# Fitting an antibody to an acidic helical surface

How can an antibody grip a surface crowded with carboxylates, which are costly to take out of water? That was the problem posed by the effector component of propane 2-monooxygenase from the Terrabacteria group. The site comprised mainly two helical stretches and a loop, with small nonpolar side chains among the acids.

Here is the target: MSSMQFGAATEFSNKCGVTLMNTPIGRVVAEVMGAKEGVELTEYPSMIRVDGVKLLSFDYDELTEALGEEFDGSIFEEISSTHYGRMVHLDDKTMLFASPEDAAEYIGFDLTAK

And here is the starting antibody Fv: VH: QVQLQESGPGLVKPSETLSLTCTVSGFSSVLPSIHWVRQAPGKGLEWLGVINALLRTYYNTPFTSRLTISVDTSKNQFSLKLSSVTAADTAVYYCARLFTYKGGHWGQGTLVTVSS VL: EIVLTQSPDFQSVTPKEKVTITCRASQSVSNQLHWYQQKPDQSPKLLIKHASELVSGIPSRFSGSGSGTDFTLTINSLEAEDAATYYCQQSKSKPWTFGQGTKLEIK

The predicted pose of the binder on its target:
């Protein structure tokens, strides 16, 4: 992505994305996500960029099945580095939204309790 | 398109080692998880084990001492070895991608008969 | 080990009827329960994944429901080609396990 320093045009983009380590686990995640509609992959020697339209949803049960090993939020954090968009961590998935407004619907009970 | 084909001898003598190969074609740059499942004649399906994308293996408990699952990545060949076989090991043996977001596919199966 | 118990073991049914097969898990498998069809002398074929998700290419007369420990496969208008043995399978915990199977025959 050309800039993570947001200007007005980039703040209204319908794109979101994350950079993954180019490791066996990172490649499995990229393969799963790359099969989904609107997802583009860019592979570099040490990293893989995953770019999506409006939403990227990293479902842990789906990734566990693909990996053949338990996959959770801790593993996602270990293999991911930079991202653009609003990231929301849930018990069963990590979601990355292009729009902060869409992410607000998924922000957890801690925010709603106040 | 992923395709799986089991091969190996159809007859194995008691106490010897059953050895099967699963040739997998059409998969992407990511090594798939390959499961082995067997089915004794007239019986249900029994999960034997898996070699996963990290090259780790997991075996069903009754088989931990007799079963070896491996892969030769240069040939895209997955192997199953079951030692010290008896007539109870007579079954159709399948290699499979059980279920993935891209679809689960099974090989055609190969019957292995354990008989003297 | 998670034991899956199917019911019934066997059922003889008339074409066009609705068929219901159940699978009960000995402990929760969340939605990680899948349904397979196996015809004589063929490999199993995946019908439903994650309890209710119909696999591409499977006729819409097949559906699945349930969560946790109680799951159902439904065939809403049985066709002659649906004569087969059906298995549930869980992927929540290793070792992965299958139900004992339900054999459907056409009258």
């Amino acid at each position: 992505m050309s800039s993570m320093q947001f200007g007005a045009a980039t703040e209204f983009s319908n794109k979101c994305g994350v950079t993954l380590m180019n490791t066996p686990i990172g490649r499995v995640v990229a393969e799963v996500m790359g099969a989904k509609e609107g997802v583009e992959l860019t592979e570099y020697p040490s990293m893989i960029r995953v770019d999506g339209v409006k939403l990227l949803s990293f479902d842990y049960d789906e990734l566990t099945e693909a990996l053949g090993e338990e996959f959770d939020g801790s593993i996602f954090e270990e293999i991911s580095s930079t991202h653009y968009g609003r990231m929301v961590h849930l018990d069963d998935k990590t979601m990355l939204f292009a729009s902060p407004e869409d992410a607000a619907e998924y922000i957890g009970f801690d925010l709603t309790a106040k | 398109q992923v395709q799986l084909q089991e091969s190996g001898p159809g007859l194995v003598k008691p106490s010897e080692t059953l050895s099967l190969t699963c040739t997998v074609s059409g998969f992407s740059s990511v090594l798939p998880s390959i499961h082995w499942v067997r089915q004794a004649p007239g019986k249900g399906l029994e999960w034997l084990g898996v070699i996963n994308a990290l090259l780790r293996t997991y075996y069903n408990t009754p088989f931990t001492s007799r079963l070896t699952i491996s892969v030769d990545t240069s040939k895209n060949q997955f192997s199953l070895k079951l030692s010290s076989v008896t007539a109870a090991d007579t079954a159709v043996y399948y290699c499979a991608r059980l279920f993935t977001y891209k679809g689960g596919h099974w090989g055609q199966g190969t019957l292995v008969t354990v008989s003297s | 080990e998670i034991v899956l118990t199917q019911s019934p073991d066997f059922q003889s049914v008339t074409p066009k009827e609705k068929v219901t097969i159940t699978c009960r898990a000995s402990q929760s498998v969340s939605n990680q329960l899948h349904w397979y069809q196996q015809k004589p002398d063929q490999s199993p074929k995946l019908l439903i994944k994650h309890a209710s998700e119909l696999v591409s290419g499977i006729p819409s007369r097949f559906s699945g429901s349930g969560s946790g420990t109680d799951f159902t496969l439904t065939i809403n208008s049985l066709e002659a080609e649906d004569a087969a043995t059906y298995y549930c399978q869980q992927s929540k915990s290793k070792p992965w396990t299958f139900g004992q199977g339900t054999k459907l025959e056409i009258k």

Residues are numbered sequentially along each chain, and the antibody's are marked VH or VL. Every structure and every change in binding was computed, and none was measured. Each variant was built on the current lead, initially the starting design.

## VH L54Y

Let us begin in CDR-H2, where VH Leu54 rested against the target's Ile25 and Leu67. Scoring L54Y suggested poorer predicted binding, and leucine stayed. The variant could not be placed reliably, so we can only suspect that the aromatic ring was too bulky.

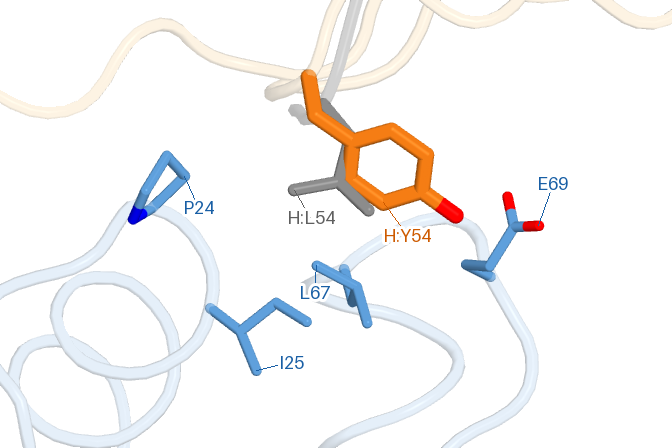
VH L54Y is overlaid on the earlier pose near target Pro24, Ile25, Leu67 and Glu69, with the old side chain gray, the new one orange and the target's residues blue. Dashes in these pictures mark polar contacts in a single prediction; the text follows the consensus of the predictions, so the two can differ.

## VH N52M

Nearby, VH Asn52 hydrogen-bonded to target Glu69 and the backbone of Gly68. N52M appeared detrimental to predicted binding and was dropped. No trustworthy pose emerged, but methionine lacks the amide that made those bonds, a plausible reason for the loss.

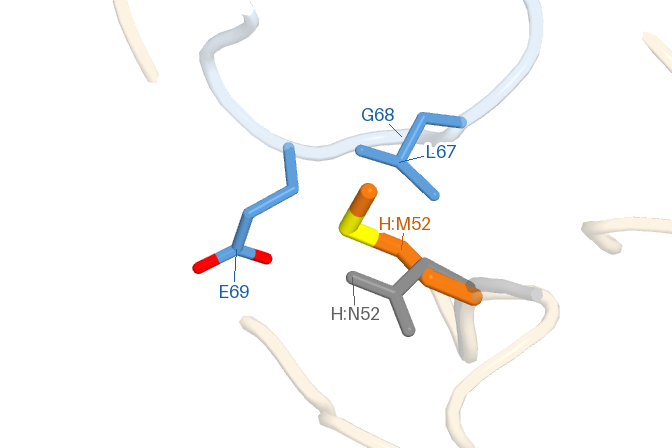
VH N52M is overlaid on the earlier pose beside target Leu67, Gly68 and Glu69.

## VH F99S

In CDR-H3, VH Phe99 lay against target Glu65. With F99S, predicted binding improved, and this variant became the current lead. Serine hardly reached Glu65, while VH Tyr101 traded target Ala35 for Ala66 and VH Lys102 settled against target Glu31. Removing a greasy ring from beside a carboxylate may have helped, as may the loop's rearrangement.

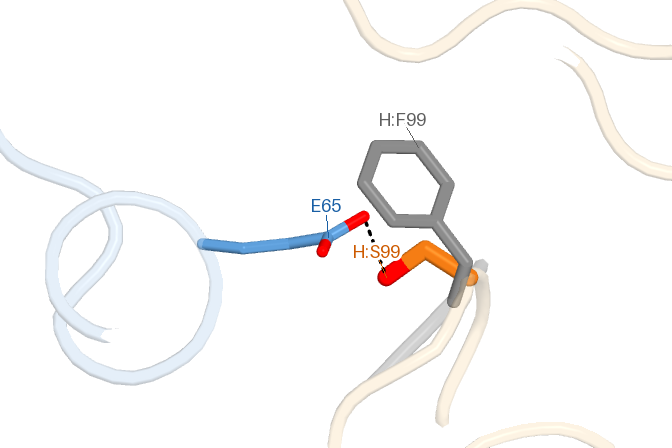
VH F99S is shown with target Glu65.

## VH S33N

VH Ser33, in CDR-H1, only grazed target Ala66, Leu67 and Gly68. Scoring S33N suggested far better predicted binding, and the substitution joined the current lead. Asparagine hydrogen-bonded to the Ala66 backbone, probably because its longer side chain could reach the end of the helix.

The neighbors responded too. VH Val30, Ala53 and Leu54 gained packing against target Glu31, Leu67 and Pro24, respectively, while VH Tyr101 and Lys102 gave up contacts with Glu31.

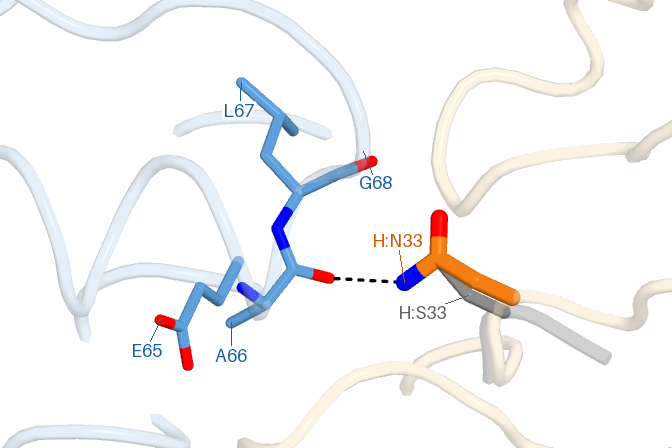
VH S33N is shown with target Glu65, Ala66, Leu67 and Gly68.

## VH A53P

VH Ala53 touched target Leu67, and their backbones shared a hydrogen bond. A53P appeared inconsequential for predicted binding, so alanine remained. Proline, which has no backbone NH, lost both contacts and leaned on target Val28 instead. Together with new packing of VH Thr100 against target Glu65, that may have balanced the loss.

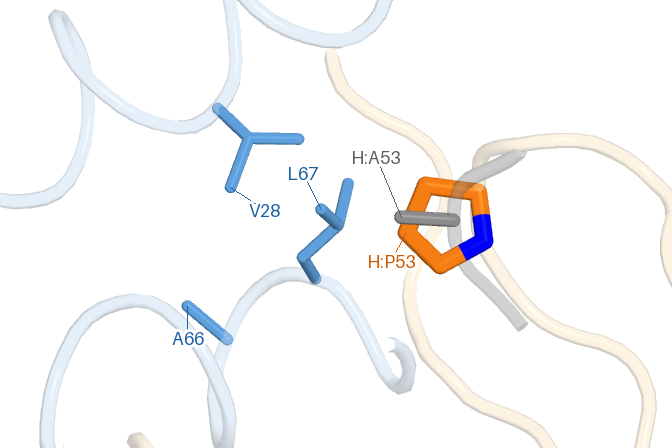
VH A53P is shown with target Val28, Ala66 and Leu67.

## VH L54W

By now, VH Leu54 nestled among target Pro24, Ile25 and Leu67. With L54W, predicted binding suffered badly, and the current lead stood. The model offered no dependable pose, although the result fitted the idea that this patch had little room for aromatic rings.

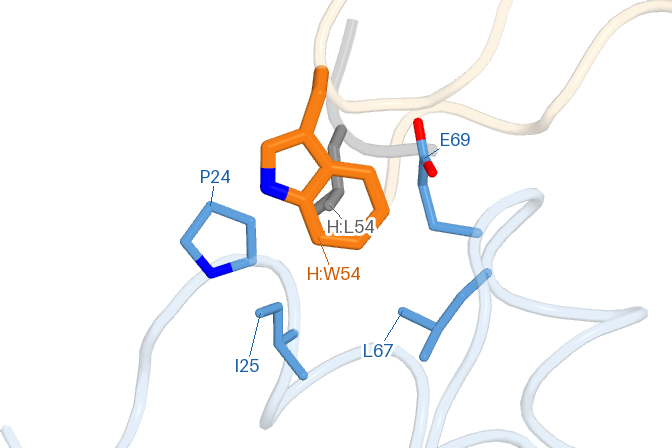
VH L54W is shown with target Pro24, Ile25, Leu67 and Glu69.

## VH N33D

Recall that VH Asn33 bonded to the backbone of target Ala66. Scoring N33D suggested far poorer predicted binding, and asparagine was kept. Aspartate made no lasting contact, VH Ala53 let go of target Leu67, and VH Val30 lost target Val28. New hydrogen bonds from VL His34 and Ser91 to target Glu65 did not compensate.

Why would so similar a shape fare so differently? Aspartate's side chain cannot donate a hydrogen bond to a carbonyl, and its charge was probably unwelcome among the target's acids.

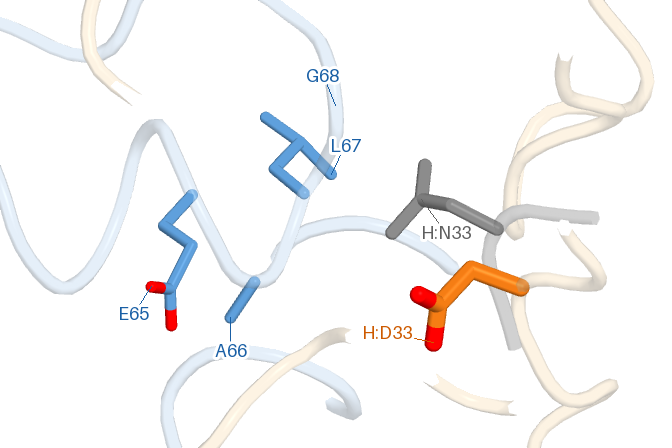
VH N33D is shown with target Glu65, Ala66, Leu67 and Gly68.

## VH L54I

Next, VH Leu54, still against target Pro24, Ile25 and Leu67, was exchanged for its isomer. L54I appeared neutral for predicted binding and was not adopted. Isoleucine kept Pro24 and Leu67 but lost Ile25, suggesting that similar aliphatic bulk was enough.

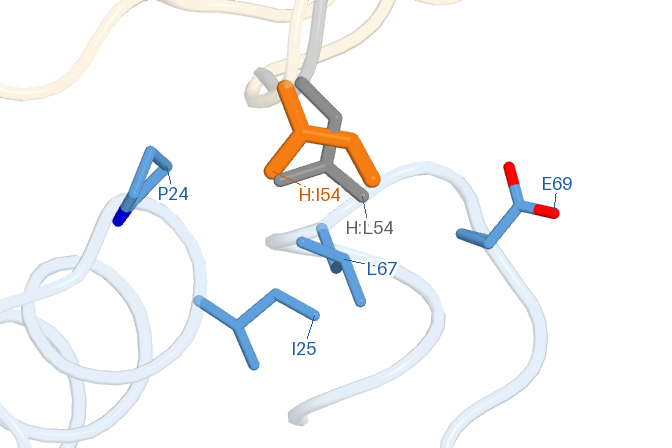
VH L54I is shown with target Pro24, Ile25, Leu67 and Glu69.

## VH R56T/G103P

VH Arg56, in CDR-H2, lay along target Glu69 in a salt bridge, whereas VH Gly103, in CDR-H3, had no persistent target contact. With R56T/G103P, predicted binding improved, and both substitutions entered the current lead.

Threonine merely brushed Glu69, and proline found no steady partner, so the contacts did not explain the gain. Proline might have stiffened its loop, but neither substitution was tried alone, and we cannot assign the credit.

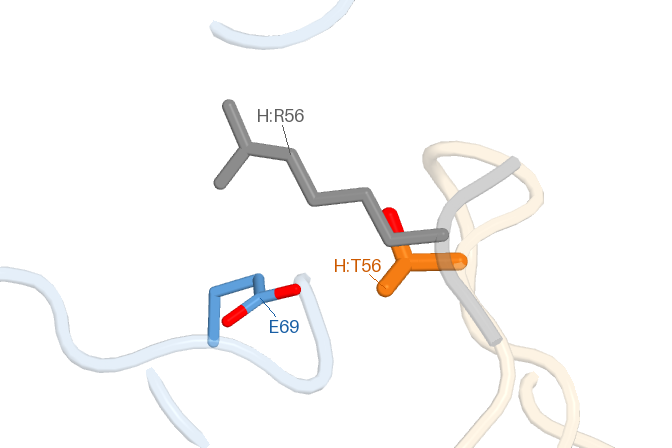
VH R56T is shown with target Glu69.

## VH Y101F

VH Tyr101 now lay across target Asp61, Glu62 and Glu65, with its backbone hydrogen-bonded to Glu65. Scoring Y101F suggested essentially unchanged predicted binding, and tyrosine stayed. Phenylalanine preserved all those contacts, so the hydroxyl seemed dispensable.

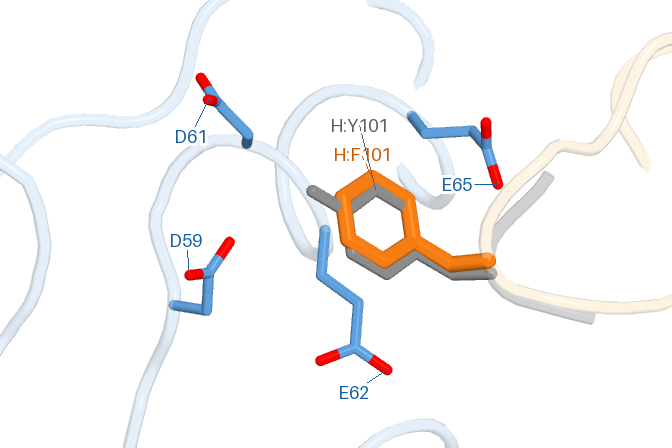
VH Y101F is shown with target Asp59, Asp61, Glu62 and Glu65.

## VH L98I

In the same loop, VH Leu98 scarcely met target Glu65. L98I appeared inconsequential for predicted binding and was set aside. Isoleucine had no stable target contact, consistent with a peripheral role. VH Ser99 gained a hydrogen bond to Glu65 without evident benefit.

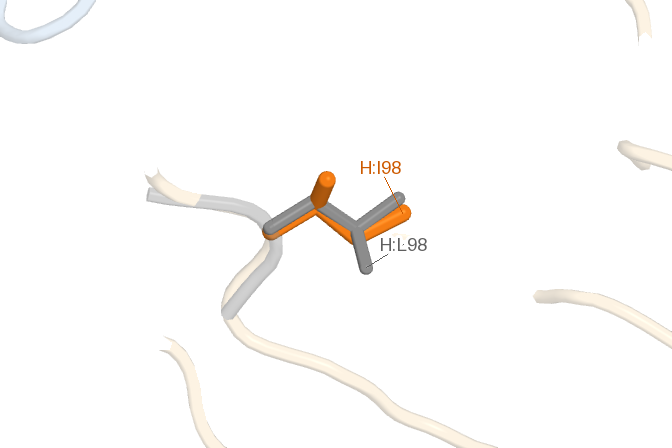
VH L98I is shown with no target residue close enough to draw.

## VH V30I / VL Q32K

VH Val30 sat against target Arg27, Val28 and Glu31, while VL Gln32, in CDR-L1, skimmed target Asp61. With V30I/Q32K, predicted binding was largely unaffected, and neither was retained. Isoleucine held Val28 and Glu31 but lost Arg27, and lysine packed against Asp61 in a salt bridge. The cost of desolvating those charges may have offset their attraction.

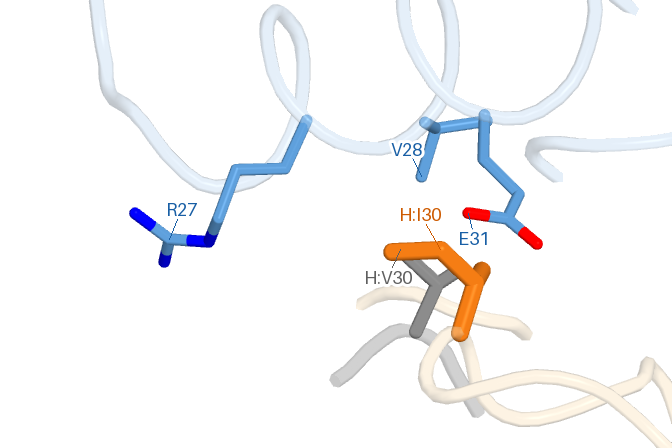
VH V30I, from the paired variant, is shown with target Arg27, Val28 and Glu31.

## VH V30I

What about changing only VH Val30, with its contacts to target Arg27, Val28 and Glu31? Scoring V30I suggested about the same predicted binding, so valine remained. Isoleucine touched all three residues, apparently tolerated without adding anything. By inference, VL Q32K had made little net difference in the pair.

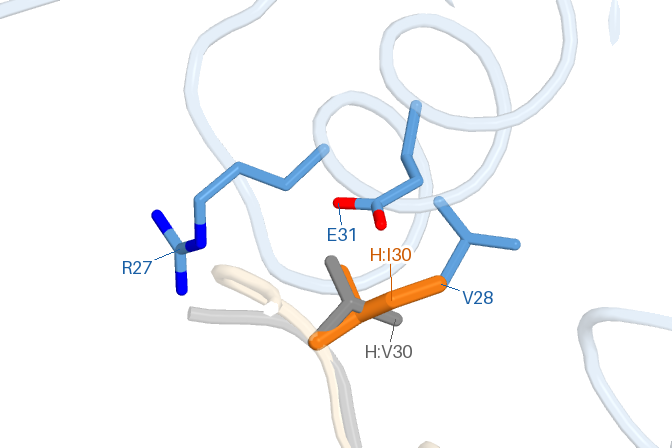
VH V30I is shown with target Arg27, Val28 and Glu31.

## VH L54V/Y101R

VH Leu54 covered target Pro24, Ile25 and Leu67, and VH Tyr101 spanned target Asp61, Glu62 and Glu65. L54V/Y101R appeared detrimental to predicted binding, and the current lead was kept.

Valine lost Ile25. Arginine lost Asp61, though it kept the other contacts and added a salt bridge to Glu65. Reduced packing may have outweighed that attraction, but either substitution, or both, could have been responsible.

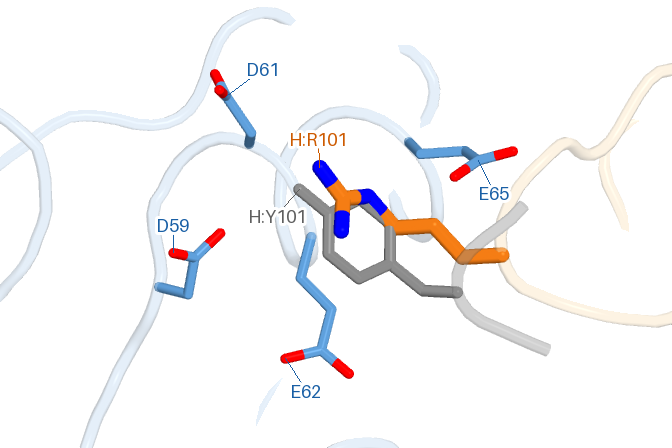
VH Y101R is shown with target Asp59, Asp61, Glu62 and Glu65.

## VH L54I

VH Leu54, touching target Pro24, Ile25 and Leu67, was again changed to isoleucine, now with VH R56T/G103P present. As for the outcome, predicted binding hardly moved, and leucine stayed. Isoleucine exchanged Ile25 for target Glu69, again suggesting that size and aliphatic character mattered more than branching.

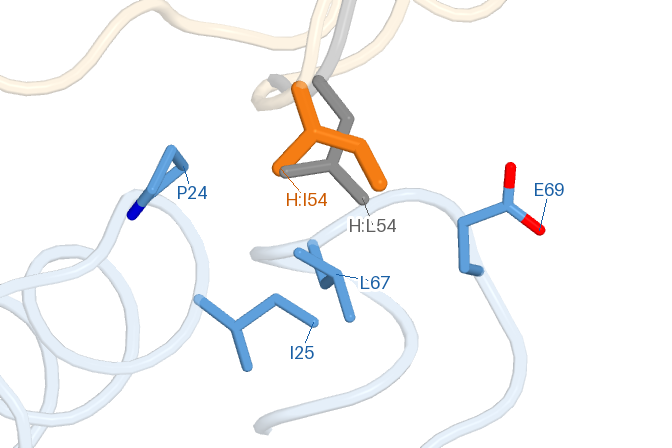
VH L54I is shown with target Pro24, Ile25, Leu67 and Glu69.

## VH N33Y

In the current lead, VH Asn33 hydrogen-bonded to the backbones of target Glu65 and Ala66. Scoring N33Y suggested far poorer predicted binding, and it was rejected. Tyrosine pressed against target Ala66 and Leu67 but made neither bond. VH Ala53 lost its hold on Leu67, and VH Ser28 its bond to target Glu31.

VH Tyr101 did gain packing against target Val32 and Ala66, and VL His50 bonded to Glu65. Even so, the new ring probably disrupted a close fit that suited a small amide.

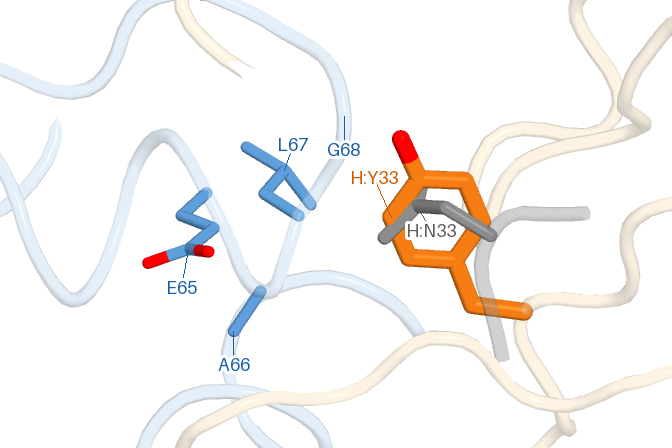
VH N33Y is shown with target Glu65, Ala66, Leu67 and Gly68.

## What this target wants from a binder

The best design carried VH S33N/R56T/F99S/G103P with VL unchanged. It had a confidently modelled interface and was predicted to bind far better than the start.

Here is its sequence: VH: QVQLQESGPGLVKPSETLSLTCTVSGFSSVLPNIHWVRQAPGKGLEWLGVINALLTTYYNTPFTSRLTISVDTSKNQFSLKLSSVTAADTAVYYCARLSTYKPGHWGQGTLVTVSS VL: EIVLTQSPDFQSVTPKEKVTITCRASQSVSNQLHWYQQKPDQSPKLLIKHASELVSGIPSRFSGSGSGTDFTLTINSLEAEDAATYYCQQSKSKPWTFGQGTKLEIK

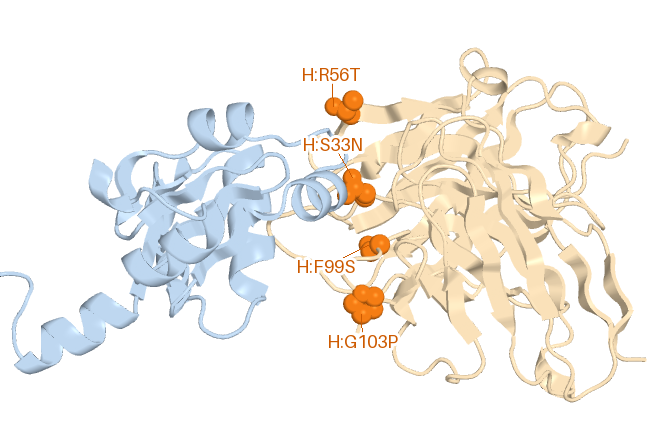
The final complex shows the target in pale blue and the antibody in pale orange, with side chains that differ from the start as orange spheres.

So what should we take away? The predictions favored hydrogen bonds to the target's backbone from Glu65 through Gly68. Asparagine at VH 33 was the clearest case, joined by VH Asn52, the backbone of VH Ala53 and VL Lys94. VH Ser28, Tyr58 and Thr100 bonded to the surrounding glutamates, though those positions were never varied.

For packing, the predictions favored leucine or isoleucine at VH 54, and accepted valine or isoleucine at VH 30 and tyrosine or phenylalanine at VH 101. They preferred small, polar serine to phenylalanine at VH 99, and supported VH Thr56 and Pro103 as a pair.

They argued against aromatic rings at VH 54, an acid or a large ring at VH 33, and methionine at VH 52. And acidic as this surface was, neither variant that added a salt bridge was predicted to bind better. What the predictions rewarded most was a small, neutral hydrogen-bond donor within reach of the target's backbone.